Interviewer: The target is a bacterial acyl-CoA-binding protein.

Target sequence: MSDLKHAFEQAKGDVQSLPDRPDNDTLLRLYALYKQGAEGDVSGPKPGFFDFVGTAKYEAWEKVKGLSQDEAMQKYVDLVQKLRG

Starting minibinder sequence: SIPRALRILEELAKDPDPEIARITRRIIRHFRRAKRRARRAGARPERPLKAEEYLLGDDSEETEEELQTEEYVLAQMEMAIMKVRALARAKQ

Structure prediction before any mutation:
């Protein structure tokens, strides 16, 4: 278990105590990088049309398809650090 | 707020592209029904979620009561507005 995995887990906890609420685009990017780091490429059934939250999350995760789990973990950590200031 | 989000959707429904206008009107009807159902249910889950919690949350199982809250409806409306704007931009 690497230092990156520990930093990733710490960043997930830190996101709950951010000083300012990020905008929705940033929240979706946080979600997407977390999923890519934790699970890899987008998978599972696409949500129905009227599930706009689910669709936005699925599409955001889709946009980071192809990043390795380590690349996504690092990007997630970097983004959370930036938001913490 | 839900009234503000509805006003934005109503303005988007005035798009000169008839496909954008039609799909936006379907979305408005959907949310008017969802808002009415939420008020009629009087749903108060044990811990109502804020909109950001729905966006950051893992694929956790949400209760039927949570799916009928005004906070959930608002989160869905915000994402619907984003979707309609993206569709309109793609048409240009």
């Amino acid at each position: 278990m690497s230092d990156l995995k520990h930093a990733f887990e710490q960043a997930k906890g830190d996101v709950q105590s951010l000083p300012d609420r990020p905008d929705n685009d940033t929240l979706l990017r946080l979600y997407a990088l977390y999923k890519q780091g934790a699970e890899g490429d987008v998978s599972g059934p696409k949500p129905g049309f009227f599930d706009f939250v689910g669709t936005a999350k699925y599409e955001a995760w889709e946009k980071v398809k192809g990043l390795s789990q380590d690349e996504a973990m690092q990007k997630y950590v970097d983004l959370v650090q930036k938001l913490r200031g | 707020s839900i009234p503000r989000a509805l006003r934005i959707l109503e303005e988007l429904a005035k798009d000169p592209d008839p496909e954008i206008a039609r799909i936006t009107r379907r979305i408005i009807r959907h949310f008017r029904r969802a808002k009415r159902r939420a008020r009629r249910a009087g749903a108060r889950p044990e811990r109502p979620l804020k909109a950001e919690e729905y966006l950051l949350g893992d694929d956790s199982e949400e209760t039927e009561e949570e799916l009928q809250t005004e906070e959930y409806v608002l989160a869905q409306m915000e994402m619907a507005i984003m979707k309609v704007r993206a569709l309109a931009r793609a048409k240009q």

Designer: The structures are modeled, so every effect on binding is a prediction rather than a measurement.

Interviewer: What does K35L+G57L do to the binder?

Designer: It ranks higher than the start and becomes the reference. Binder position 35 has no lasting target contact, and loop position 57 hydrogen-bonds through its backbone to target K57 either way. Elsewhere, binder K83 gains packing against target F52, while binder E52 loses packing against target R21. None of this clearly explains the gain.

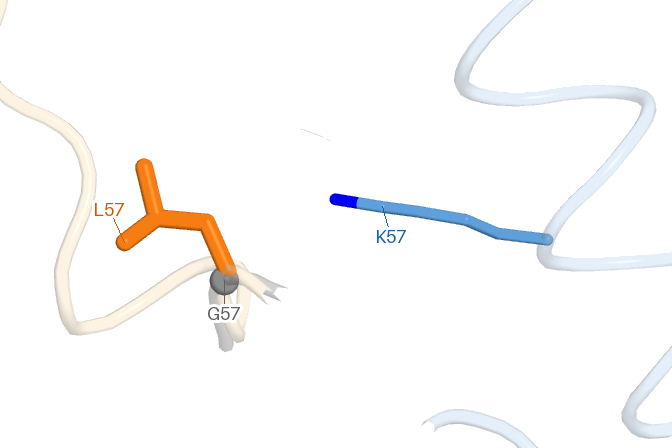
G57L beside target K57, with the old side chain gray, the new one orange and target residues blue. Dashes in these pictures mark polar contacts in a single prediction; only those that persist from model to model count as bonds in the text.

Interviewer: And I27W+A75M?

Designer: Computed binding goes down sharply. In binder helix 2, tryptophan keeps isoleucine's contacts with target F49 and F52 and adds F50. In helix 5, methionine rests against target V53, which alanine only grazes. The extra bulk may strain the fit, though neither substitution is tested alone.

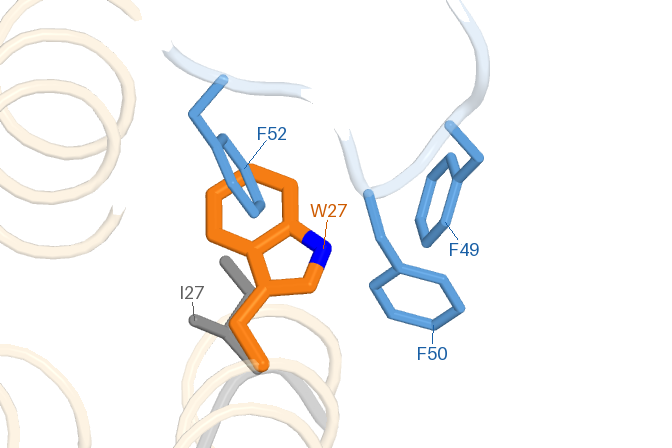
I27W with target F49, F50 and F52.

Interviewer: How does E53Q fare?

Designer: It scores level with the reference and is not kept. This helix 3 position trades a salt bridge with target R21 for a faint contact with target Q16. That bridge seems dispensable, perhaps because binder E52 also pairs with R21.

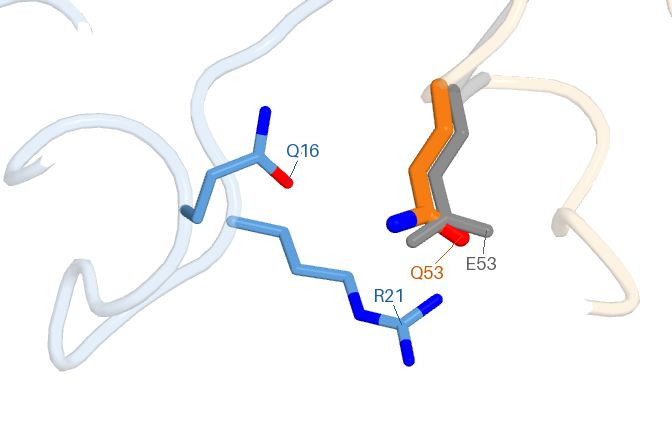
E53Q with target Q16 and R21.

Interviewer: What about Q76V+A80V?

Designer: That variant ranks far lower. In the reference's helix 5, Q76 hydrogen-bonds to target D51 and the backbone of F52 and V53, while binder A80 lies against target F52. Valine's side chain cannot form those bonds, but the variant has no reliable placement, so its contacts are unknown.

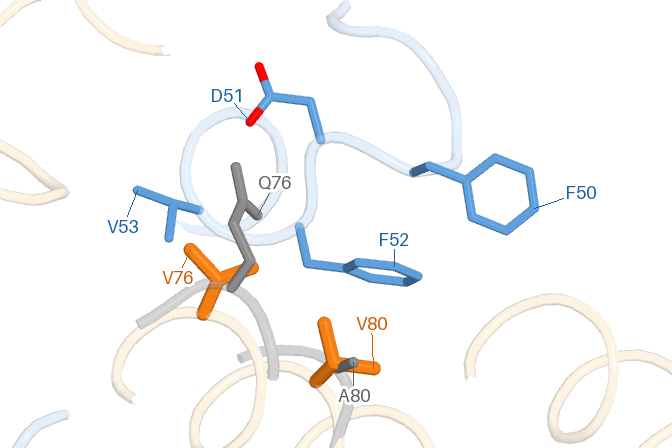
Q76V+A80V laid onto the earlier design's pose, with target F50, D51, F52 and V53.

Interviewer: And F31S+Q76V?

Designer: It is computed to be strongly unfavorable, and its binding mode is uncertain. Besides losing the glutamine, the binder swaps a helix 2 ring that touches target F52 for a small polar group. Either loss could contribute.

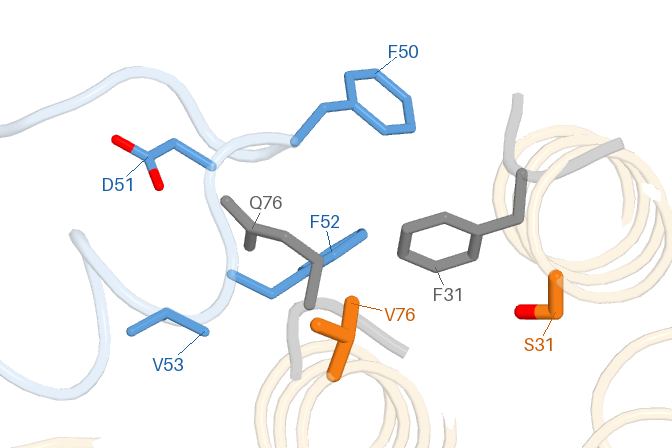
F31S+Q76V with target F50, D51, F52 and V53.

Interviewer: Where does I23L+A88R land?

Designer: About even, so the reference stays. Leucine in binder helix 2 meets target F49 as isoleucine does, consistent with their similar size and hydrophobicity. Binder position 88 makes no steady contact with either side chain.

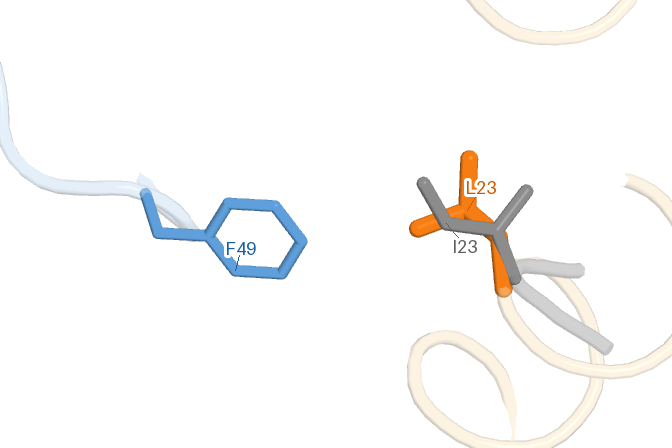
I23L beside target F49.

Interviewer: What happens with Q76R+K83W?

Designer: It scores far below the reference, and the model cannot place it with confidence. Arginine is longer than glutamine and lacks its hydrogen-bond acceptor, while tryptophan cannot replace binder K83's salt bridge to target E59. Both are plausible costs.

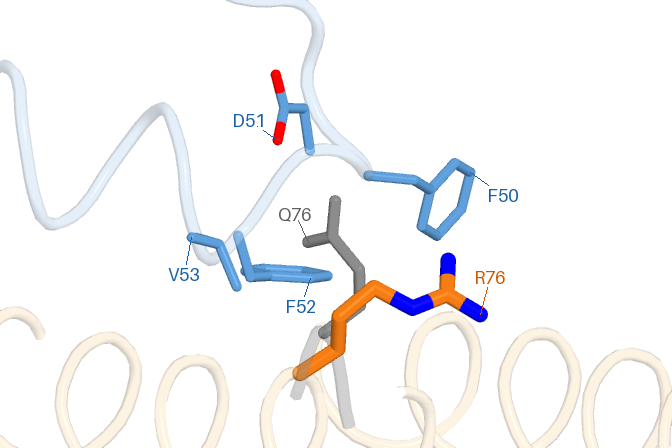
Q76R with target F50, D51, F52 and V53.

Interviewer: And Q76Y alone?

Designer: Computed binding drops steeply, with no dependable pose. This isolates binder position 76. Glutamine's amide can both donate and accept hydrogen bonds along the target backbone, and a bulky tyrosine probably cannot reproduce that fit.

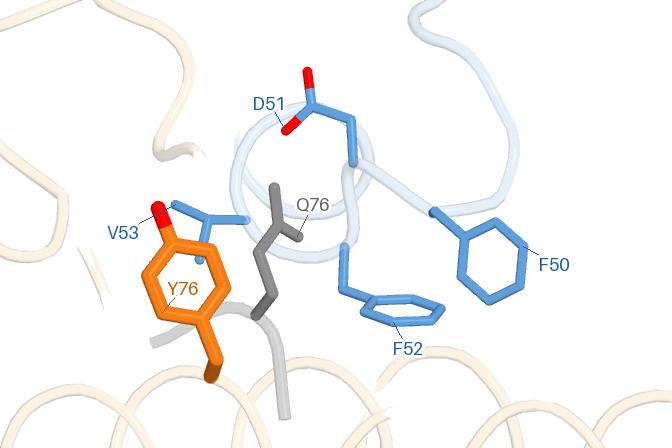
Q76Y with target F50, D51, F52 and V53.

Interviewer: What about Q76Y+A80P?

Designer: It also ranks far lower, with an unresolved placement. Proline could distort binder helix 5 where alanine meets target F52, but Q76Y alone already causes a large drop, so proline's share is unknown.

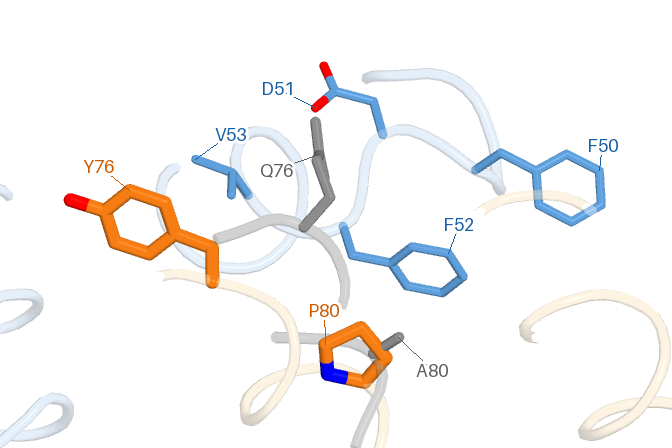
Q76Y+A80P laid onto the earlier design's pose, with target F50, D51, F52 and V53.

Interviewer: How does F31L do?

Designer: It scores above the reference and replaces it. Leucine still contacts target F52. Binder E52 regains packing on target R21, binder L56 reaches target V15, and binder E78 hydrogen-bonds to target N24. Meanwhile, binder Q76 lets go of target D51, and binder K83 of target F52. The smaller hydrophobic side chain may let the interface settle differently.

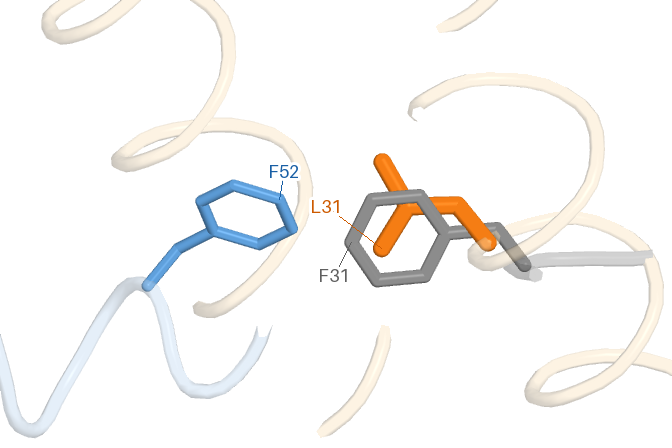
F31L beside target F52.

Interviewer: And L55F?

Designer: It is computed to be unfavorable. Leucine in binder helix 3 nestles against target N24, L27 and V53, whereas phenylalanine keeps only L27 and V53. A flat ring seems to fit this spot less well than a branched side chain.

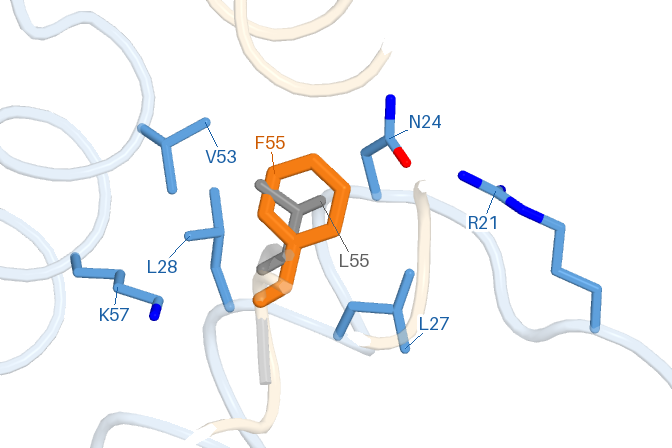
L55F with target residues including N24, L27 and V53.

Interviewer: What does L57E+E62I do?

Designer: Computed binding goes up, making this the reference. Both binder loop positions keep their relationship with target K57: a backbone hydrogen bond from 57 and a glancing contact from 62. Binder D59, however, gains a salt bridge to that lysine, and binder Q76 adds packing on target F52 and a hydrogen bond to the backbone of F50. The benefit may be indirect, and neither substitution can be credited alone.

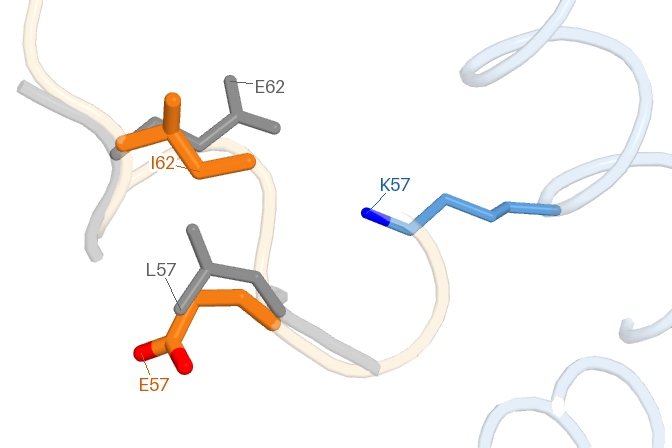
L57E+E62I beside target K57.

Interviewer: How about E52K+Y54R?

Designer: The pair ranks lower. In binder helix 3, lysine still lies against target R21 and L27, but the salt bridge to R21 is gone. Binder position 54 keeps its backbone bond to target K57, while some packing on target V53 and L28 is lost elsewhere. Added positive charge near two basic target residues may be the cost.

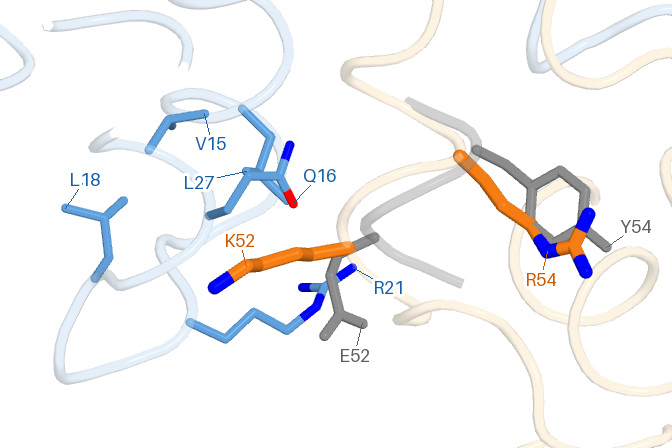
E52K+Y54R with target residues including R21 and L27.

Interviewer: And L55Q+A75W?

Designer: That scores far below the reference. Glutamine gives up leucine's packing on target N24, L27 and V53 and merely brushes Y31 and K57. Tryptophan contacts target V53 and hydrogen-bonds to N24, but binder E52 loses its bridge to target R21, and binder E57 its bond to target K57. Lost hydrophobic packing and added bulk could both disturb the fit.

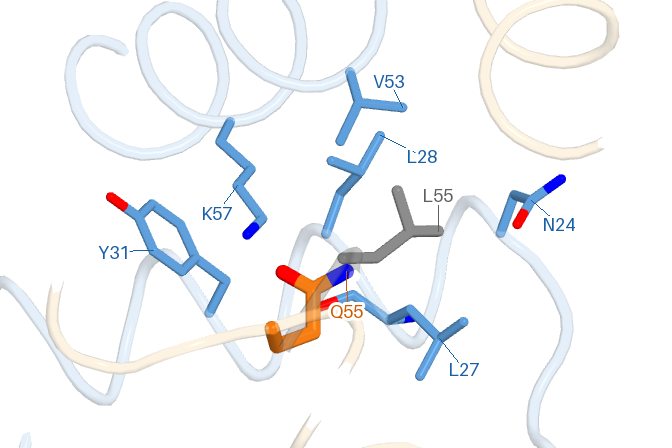
L55Q with target N24, L27, L28, Y31, V53 and K57.

Interviewer: What comes of I23L+E52Y?

Designer: Computed binding is essentially unchanged, and the reference stands. Binder L23 again meets target F49. Tyrosine keeps the packing on target R21 and L27 without the salt bridge, which suggests that binder position 52 need not be acidic.

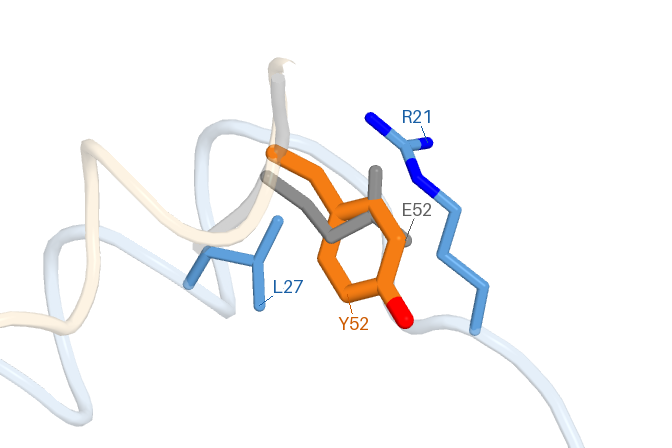
E52Y with target R21 and L27.

Interviewer: How does L56F+D59W compare?

Designer: It ranks lower. Phenylalanine in binder helix 3 keeps target L27 but exchanges L30 for V15. In the loop, tryptophan forfeits the salt bridge to target K57 and finds no stable partner, although binder D58 gains packing on target Y34 and K35. Either substitution could be responsible.

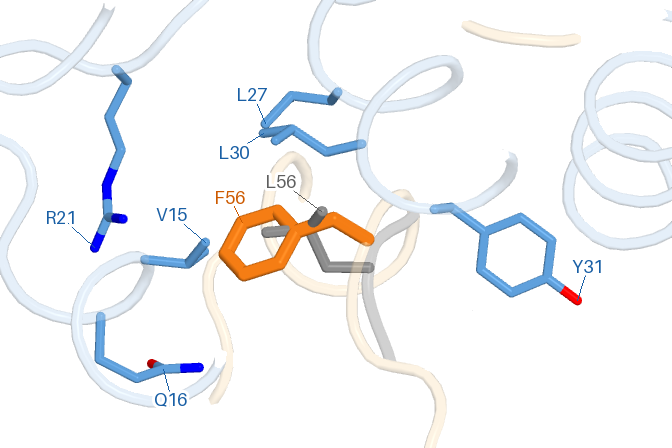
L56F with target residues including V15, L27 and L30.

Interviewer: And L56I?

Designer: It scores about the same and is not carried forward. Isoleucine stays against target L27 but loses L30, so that contact appears to be optional.

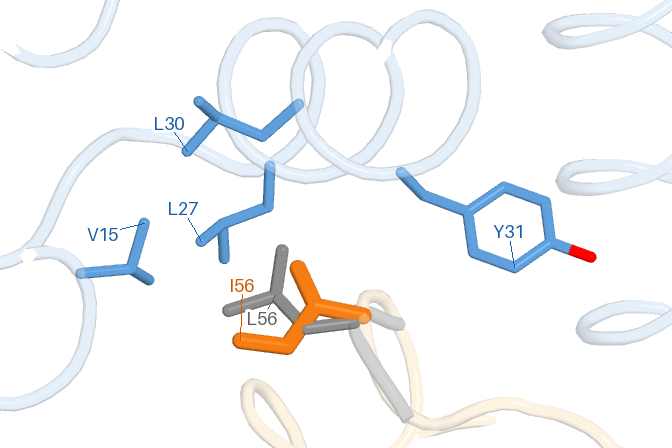
L56I with target V15, L27, L30 and Y31.

Interviewer: What about A75V?

Designer: The ranking holds steady, so alanine stays. Valine sits more fully against target V53, but binder L55 loses that same partner. Binder Q76 also loses its bond to target F50, and binder M79 its contact with target L28. The gain and losses may cancel.

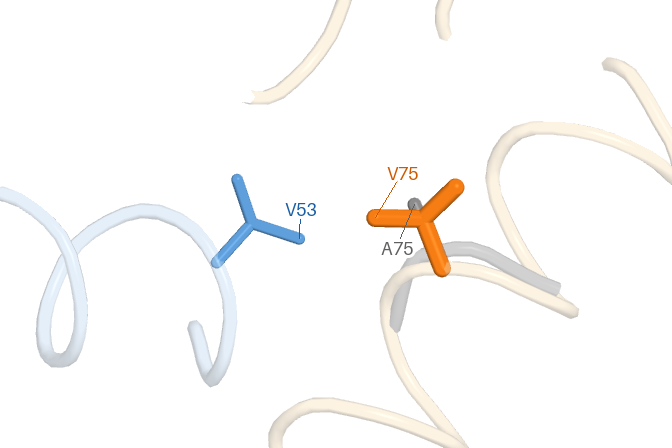
A75V beside target V53.

Interviewer: Which design is best overall?

Designer: The one carrying F31L+K35L+G57E+E62I relative to the start. It ranks far higher than the start, and its interface is predicted with confidence.

Final sequence: SIPRALRILEELAKDPDPEIARITRRIIRHLRRALRRARRAGARPERPLKAEEYLLEDDSEITEEELQTEEYVLAQMEMAIMKVRALARAKQ

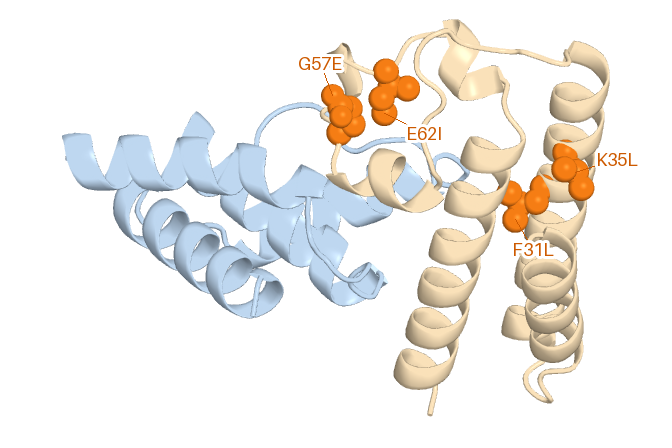
The final complex, with the target pale blue, the binder pale orange and side chains that differ from the start as orange spheres.

Interviewer: What does this target want from a binder?

Designer: The predictions favor glutamine at binder position 76, bonding to the backbone of target F50, F52 and V53. Every variant replacing it ranks far lower. Around it, they favor modest hydrophobic side chains against target F49 and F52: isoleucine or leucine at binder 23, isoleucine at 27, and leucine over phenylalanine at 31. Binder A80 and M79 also cover target F52, though M79 is never varied.

At target L27, they favor leucine at binder 55 and leucine or isoleucine at 56, with glutamate or tyrosine at 52 also reaching target R21. The best design has an acidic loop, where binder D58 and D59 pair with target K35 and K57, respectively.

Besides replacing Q76, the clearest thing to avoid is phenylalanine at binder 55. Paired substitutions also caution against large side chains at 27 and 75, glutamine at 55, positive charge at 52 and 54, and aromatics at 56 and 59, though their individual effects remain uncertain.